# Designing a minibinder against VPS25

The site on VPS25, a subunit of the ESCRT-II complex, here from a flowering plant (Pentapetalae), posed a problem of mixed chemistry. Aromatic rings and prolines, which favor burial, lay close to amides and charged groups, which are costly to take out of water without a partner. A 94-residue minibinder had to accommodate both on one face. All structures and binding effects here were computed, and only experiments could confirm them.

Target sequence: MQKLGEFKLPHFFNYPPYFTLQPVRDTREKQIQLWKELILDYCKTQKLFVIALEEEFPLFTNTVIERSLTNEAREAFLSALVSEGRAEWMDKGHRKCLILWHRIQDWADILLQFAKDNGLEDGVVTIEEIRFGTESQGTELHGIDRTILNRALKLLEQKGKLVVFKGTSTDDEGIKFSV

Starting binder: SEEERRKAVEIAAALLKKGALSPEEIRAIKDFFETYESVEFTEEEKQLLKSGALNSKNPKYAKLFIANEDNPDLALFGLYLYFIDLGKKIEAAQ

In silico complex, binder last:
């Protein structure tokens, strides 16, 4: 069983044709499903919120069997995630892809649960404390991507669940929950 | 062993030819691919599996080899993809 760091790879990862896009549509759809699941699981466990195609992404090359996904295959698999709402292209050139193993609404729900778990239902917290503070340590919020967090906060603010306010700089941004 | 591998390939080819498989047979052919996938099939092994698929009572198997005429490894992986999917469906039904 091959591992990528501490990440356990599926059995078929070492089957060389897994790295070649299936020409038959029925089997291609099944291959795409396996790659979507693998990409999401890897990104979630490694807390990798962005895949940059200009750099080597570890999952897209298997050095043991000397195989690498073509650019066509990489585009196909990431576009399938985008079509499903599990990823988003960050630029028109499709060079960077934001990975949403939780949808924005799911992240918003996680934020509300964080508030409840920490007695913050009517409290104040900073974005820095959410991303890197001791209360978020060991949770999915610790180290969360700023773009994802901002979108989840905007969703909750639109629902009246919190207010985002600024201090003297953008680094001082705070959140007042009203749950 | 080499003898065990040859027998396993013959059994898998026969299962492909049969085409209408029980859940136990689906697991067996899926396990075959998982056991032997890390080493490329020999040309003799590919011909046996291809013959089973081309003569299968399940026309999907033959179509994969016809569509992948120049690359039987893609056809074989296509078959494995079908059995992965079937295995998931069997587990969901239990």
């Amino acid at each position: 069983m091959q591992k990528l760091g501490e990440f356990k790879l599926p059995h078929f990862f070492n089957y060389p044709p897994y790295f070649t896009l299936q020409p038959v549509r029925d089997t291609r759809e099944k291959q795409i499903q396996l790659w979507k699941e693998l990409i999401l699981d890897y990104c979630k466990t490694q807390k990798l919120f962005v895949i940059a195609l200009e750099e080597e992404f570890p999952l897209f090359t298997n050095t043991v069997i000397e195989r690498s996904l073509t650019n066509e295959a990489r585009e196909a698999f990431l576009s399938a995630l985008v079509s499903e709402g599990r990823a988003e292209w960050m630029d028109k050139g499709h060079r960077k892809c934001l990975i949403l193993w939780h949808r924005i609404q799911d992240w918003a729900d996680i934020l509300l649960q964080f508030a409840k778990d920490n007695g913050l239902e009517d409290g104040v917290v900073t974005i820095e404390e959410i991303r890197f503070g001791t209360e978020s340590q060991g949770t999915e919020l610790h180290g969360i991507d700023r773009t994802i967090l901002n979108r989840a906060l905007k969703l909750l603010e639109q629902k009246g669940k919190l207010v985002v306010f600024k201090g003297t700089s953008t680094d001082d941004e705070g959140i007042k929950f009203s749950v | 062993s080499e003898e065990e591998r040859r027998k396993a390939v013959e059994i898998a080819a026969a299962l492909l030819k049969k085409g209408a498989l029980s859940p136990e047979e689906i697991r067996a052919i899926k396990d075959f691919f998982e056991t032997y996938e890390s080493v490329e099939f020999t040309e003799e092994e590919k011909q046996l599996l291809k013959s089973g698929a081309l003569n299968s009572k399940n026309p999907k198997y033959a179509k994969l080899f016809i569509a992948n005429e120049d690359n039987p490894d893609l056809a074989l992986f296509g078959l494995y993809l079908y059995f992965i999917d079937l295995g998931k469906k069997i587990e969901a039904a239990q």

At the start, binder helix 2 and the following loop lay against the target's His11 and Tyr15, while helix 5 stretched from the target's Pro17 across Phe12 and Tyr18 to Lys30, Leu34 and Glu37. Each mutant was made from, and compared with, the best design so far, called the baseline.

## The two ends of helix 5

Leu74Asp put an acid in place of a binder leucine that had rested against the target's Pro17. Predicted binding was stronger, and the mutant became the baseline. Asp74 formed a hydrogen bond with the target's Gln22, while contact with the target's Leu34 passed from binder Ile84 to Leu81. A carboxylate is a good acceptor for a glutamine amide, and that pairing probably outweighed the nonpolar contact it replaced.

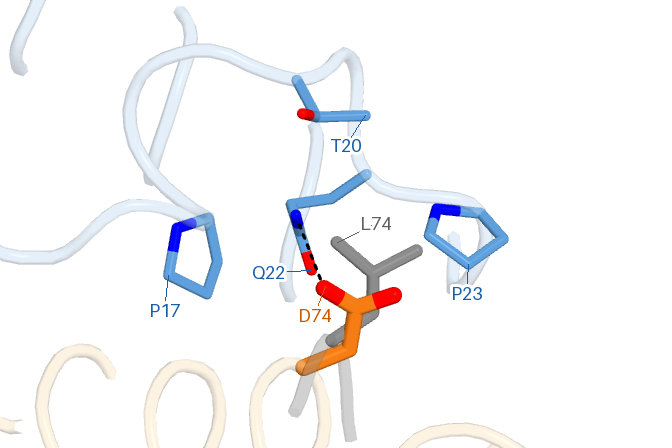
Leu74Asp is shown with the old side chain in gray, the new one in orange, and target residues Pro17, Thr20, Gln22 and Pro23 in blue. Here and below, any dashes link polar atoms that lie close in one sampled model; the text follows the consensus of the predictions, so the two can differ.

Asp85Asn removed the charge from a binder residue that lay against the target's Lys30. Predicted affinity fell sharply. The asparagine hardly reached the lysine, and binder Asp74 fitted less closely against Gln22, although binder Ala67 gained the target's Val24. Since aspartate and asparagine are nearly the same size, lost attraction to the lysine was the likely cause.

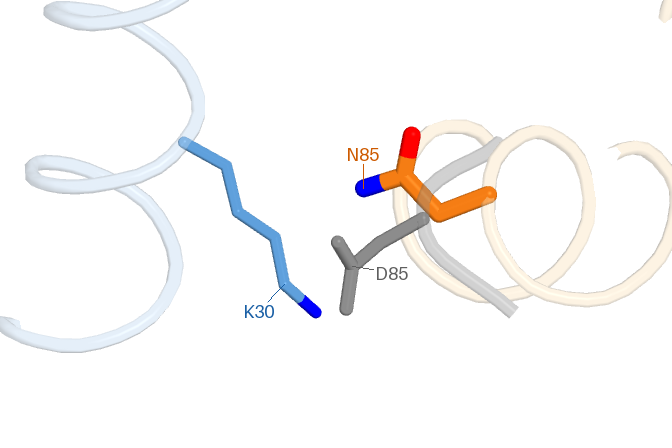
Asp85Asn is shown beside the target's Lys30.

## The aromatic patch and the adjoining target helix

Phe33Val shortened a helix 2 residue that had both pressed against the target's Tyr15 and made a backbone hydrogen bond with it. Computed binding went down by a large margin. Valine only grazed the tyrosine, and binder Leu81 lost the target's Leu34. The small branched side chain apparently could not cover a ring as phenylalanine had.

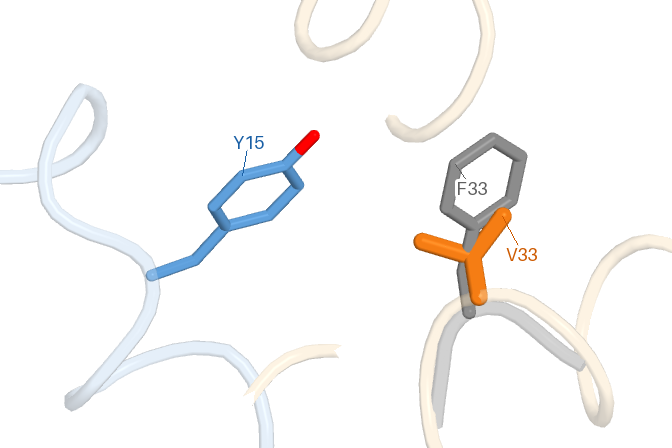
Phe33Val is shown beside the target's Tyr15.

Leu81Phe enlarged the binder residue seated among the target's Lys30, Gln31 and Leu34. Predicted binding was far weaker. The mutant could not be placed reliably on the target, so there were no contacts to interpret, though a rigid ring may have fitted poorly where leucine had sat.

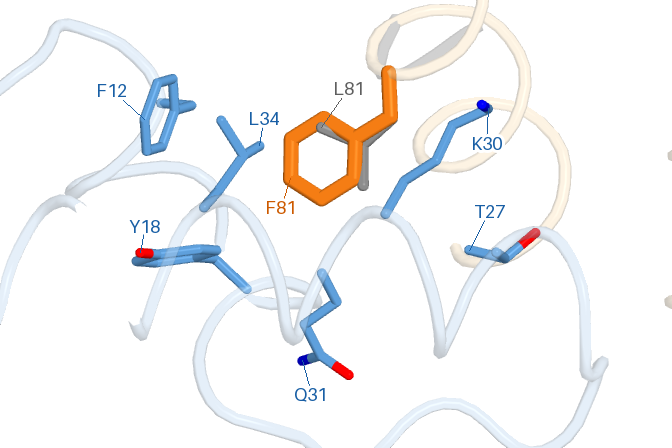
Leu81Phe is shown among target residues including Lys30, Gln31 and Leu34.

Asp73Leu + Tyr80Phe changed a binder aspartate at the fringe of the target's Pro17 and took the hydroxyl off a tyrosine that met the target's Phe12 and Tyr15. The pair gave much lower predicted affinity. Leu73 settled against Pro17 and Phe80 kept both aromatic partners, but binder Phe33, Glu34 and Leu81 lost their close contacts with the target's Tyr15, His11 and Leu34, respectively. A local gain thus came with loosening elsewhere, and neither substitution could be blamed alone.

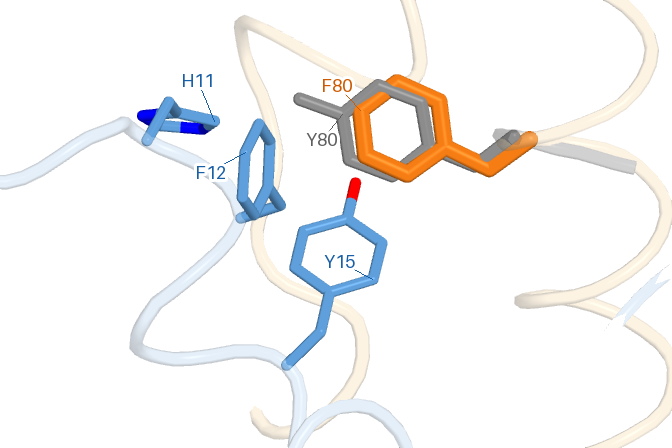
Tyr80Phe is shown with the target's His11, Phe12 and Tyr15.

## The helix 4 edge

Leu64Lys placed a positive charge where the binder had only brushed the target's Val24 and Thr27. Computed binding was essentially unchanged, and the baseline stayed. Lys64 formed a salt bridge with the target's Asp26, but the bridge from binder Lys88 to the target's Glu37 disappeared, as did the contact from binder Leu81 to Leu34. The gain and the losses may have cancelled.

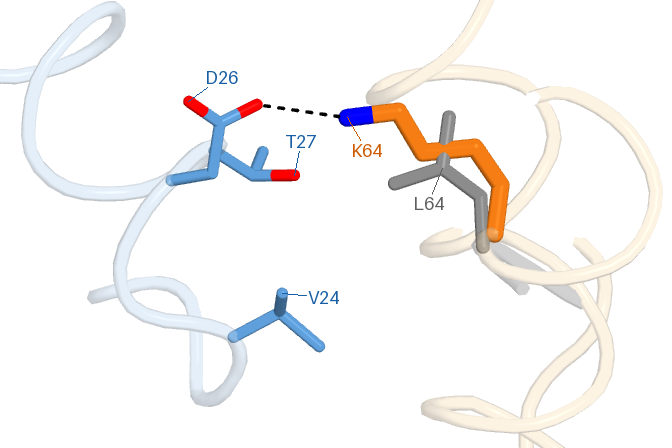
Leu64Lys is shown near the target's Val24, Asp26 and Thr27.

## Around the target's Tyr15 and Gln22

Tyr80Met exchanged the binder ring that touched the target's Phe12 and Tyr15 for a flexible chain. Predicted affinity fell steeply. Methionine held on to Tyr15 but not Phe12. Binder Phe33 also slipped from Tyr15 and Lys88 lost its salt bridge, while Phe77 gained the target's Thr27. The tyrosine probably both spanned the two target rings and helped position Phe33, whose contact suffered in both mutants that altered position 80.

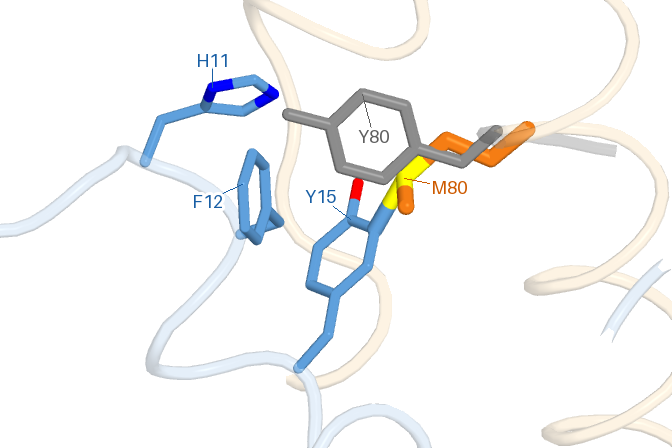
Tyr80Met is shown with the target's His11, Phe12 and Tyr15.

Ser38Gly + Asp74Lys removed a binder loop side chain lying against the target's Tyr15 and reversed the charge of the residue bonded to the target's Gln22. Predicted binding was much weaker, and no dependable arrangement of the complex emerged. Glycine may have loosened the loop, and a lysine side chain cannot accept a hydrogen bond as aspartate does, but the two effects were not separated.

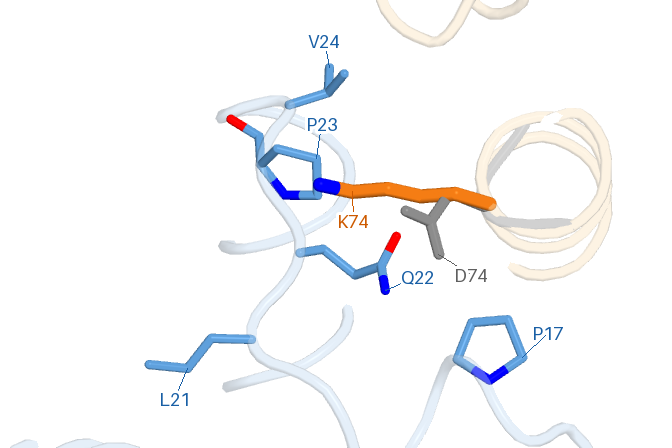
Asp74Lys is shown laid onto the baseline's pose, near target residues including Pro17, Gln22 and Val24.

## The far end of helix 5 and the His11 contact

Leu86Glu introduced an acid at a binder position that had no consistent contact with the target. Computed binding went up, and the substitution joined Leu74Asp in the baseline. Glu86 made no lasting contact either, and the only addition was between binder Ala67 and the target's Val24. The contacts did not readily explain the gain, which may have been indirect.

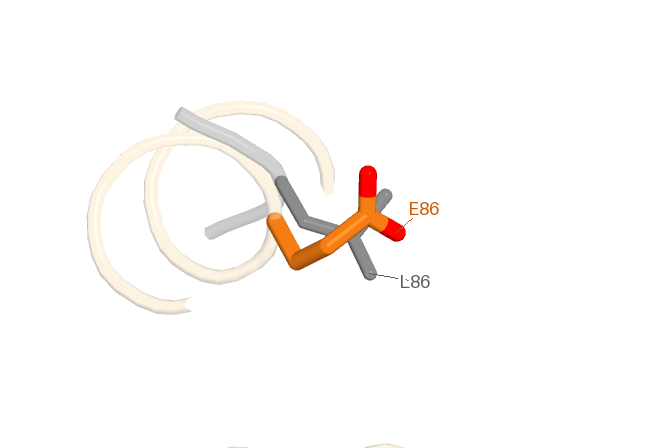
Leu86Glu is shown with no target residue close enough to be drawn.

Glu34Asp + Lys88Arg preserved both charges while changing their reach. Binder Glu34 had leaned on the target's His11, and Lys88 by now only skimmed the target's Leu34 and Glu37. Predicted affinity rose, and both substitutions were carried forward. Arg88 formed a salt bridge with Glu37, and Asp34 stayed against His11 and added a backbone hydrogen bond to it. In the binder loop, Tyr36 gained a backbone hydrogen bond with the target's Tyr15, Ser38 met the same residue and Val39 reached the target's Pro16, while the binder's own Glu37 let go of His11. Arginine's long reach and broad charged group plausibly suited the target's carboxylate, but this mutant alone could not assign the credit.

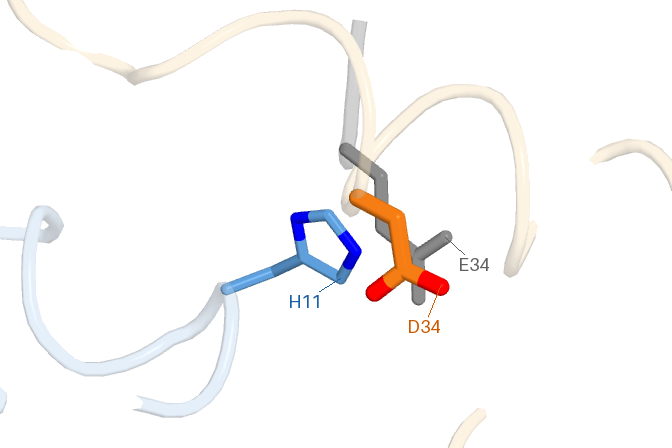
Glu34Asp is shown beside the target's His11.

## Along the face of helix 5

Phe77Glu + Tyr82Asn made two binder aromatics smaller and more polar. Phe77 had nestled among the target's Tyr15, Pro17, Tyr18 and Gln22, whereas Tyr82 had scarcely met Lys30. Computed binding went down heavily, leaving no trustworthy model of the complex. A charge in the largely nonpolar seat of Phe77 seemed the likelier cause, though Tyr82Asn may have contributed.

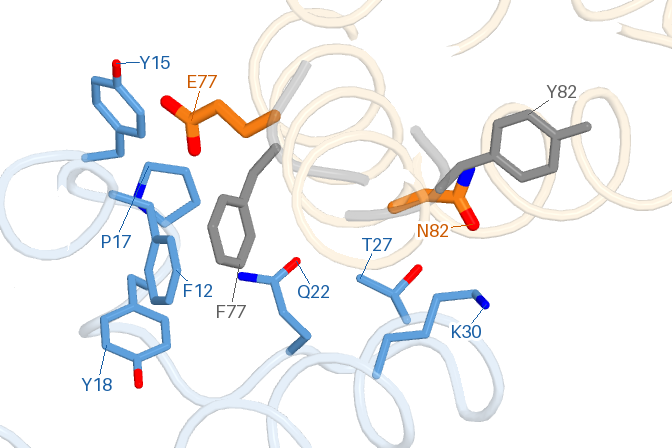
Phe77Glu + Tyr82Asn is shown with target residues including Tyr15, Pro17, Tyr18, Gln22 and Lys30.

Arg88Met replaced the binder's salt-bridge partner for the target's Glu37 with a long, neutral side chain. Predicted affinity was lower. Methionine found no stable partner, and binder Leu81 lost the target's Leu34, suggesting that length without charge was of little use here.

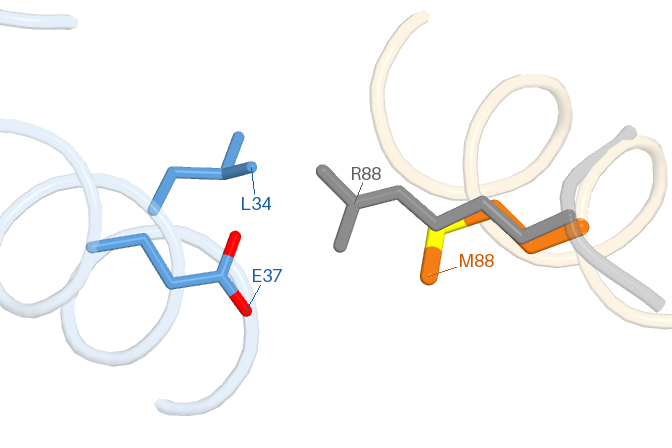
Arg88Met is shown near the target's Leu34 and Glu37.

## From the target's Val24 to Leu34

Ala67Lys lengthened a small helix 4 residue that touched the target's Val24. Predicted binding stayed about level, and the substitution was not kept. Lysine maintained the Val24 contact without finding a new partner, while binder Leu81 again lost Leu34. This edge position probably left room for the charge to remain in water.

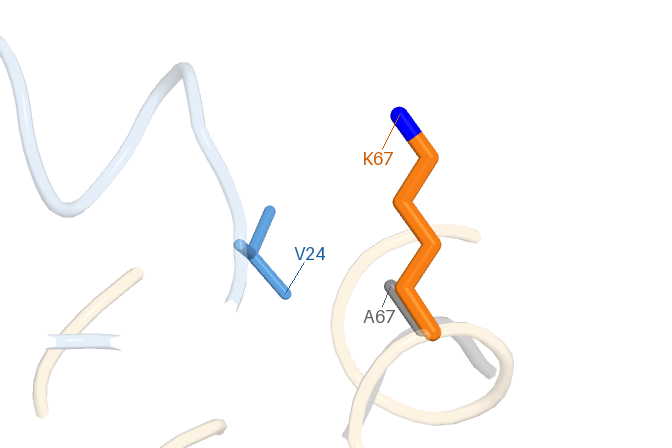
Ala67Lys is shown beside the target's Val24.

Leu81Phe came up again on the newer baseline, where the binder's leucine still met the target's Lys30, Gln31 and Leu34. Predicted affinity was far lower. This time the contacts could be read: the ring kept Lys30 and Leu34 but lost Gln31, binder Asp85 came away from Lys30, and binder Phe77 picked up the target's Thr27 and Gln31 as Asp74 drew closer to Gln22. The extra bulk seemed to shift helix 5 into a poorer fit, despite the added contacts.

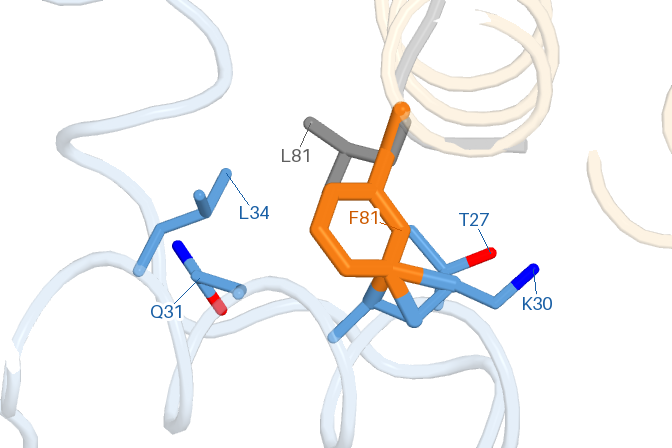
Leu81Phe is shown with the target's Thr27, Lys30, Gln31 and Leu34.

## The target's His11 and neighboring rings

Asp34Glu restored the original binder residue where aspartate had lain against the target's His11 and shared a backbone hydrogen bond with it. Computed binding hardly moved, and the baseline retained Asp34. Glutamate still touched His11 but lacked the hydrogen bond, and binder Glu37 lost one with the target's Asn14. Because this mutant kept Arg88, it pointed to Lys88Arg as the main source of the earlier paired gain.

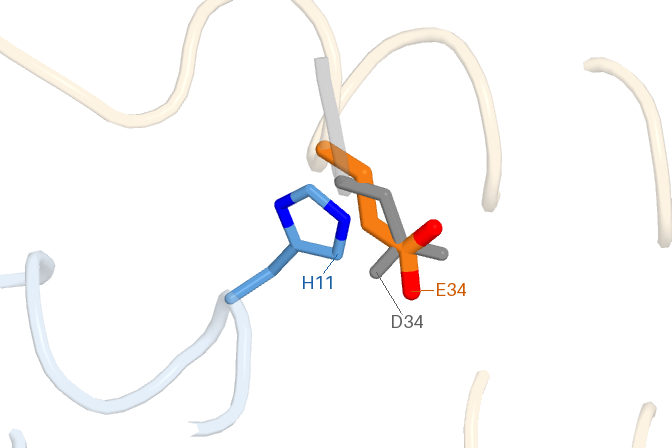
Asp34Glu is shown beside the target's His11.

Asp34Glu + Phe77Ile combined that reversion beside His11 with a branched aliphatic replacement for the binder ring that met the target's Tyr15, Pro17, Tyr18 and Gln22. Predicted binding was very much weaker, and the binder's position on the target became uncertain. Since Asp34Glu alone had been about neutral, Phe77Ile was the probable cause. Hydrophobicity apparently did not make up for the size and flat face of the ring.

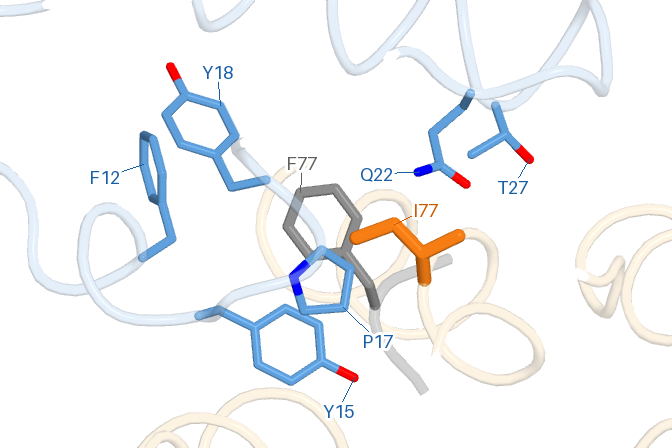
Phe77Ile is shown among target residues including Tyr15, Pro17, Tyr18 and Gln22.

## The whole interface

The best design carried Glu34Asp + Leu74Asp + Leu86Glu + Lys88Arg. Its predicted binding was far stronger than that of the starting binder, and its interface was modelled with confidence.

Final binder: SEEERRKAVEIAAALLKKGALSPEEIRAIKDFFDTYESVEFTEEEKQLLKSGALNSKNPKYAKLFIANEDNPDDALFGLYLYFIDEGRKIEAAQ

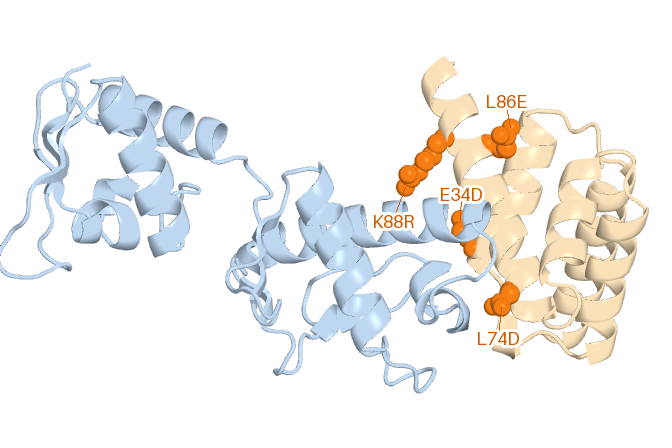
The final complex is shown with the target in pale blue, the binder in pale orange and the side chains that differ from the start as orange spheres.

The predictions favored an aromatic center, with binder Phe33, Phe77 and Tyr80 gathered around the target's Tyr15 and covering its Phe12, Pro17 and Tyr18. Beside them, position 81 did better with leucine than with a ring against the target's Lys30, Gln31 and Leu34. Around that center, they favored matched polar partners: an acceptor such as Asp74 for the target's Gln22, an acid at 85 for Lys30, and arginine at 88 for Glu37. Glutamate was preferred to leucine at 86, outside the contact surface.

Binder position 34 accepted either acid, and positions 64 and 67 tolerated lysine without benefit. By these predictions, the changes to avoid were replacing the central rings with smaller, flexible or charged side chains, adding bulk at 81, and neutralizing 85 or 88.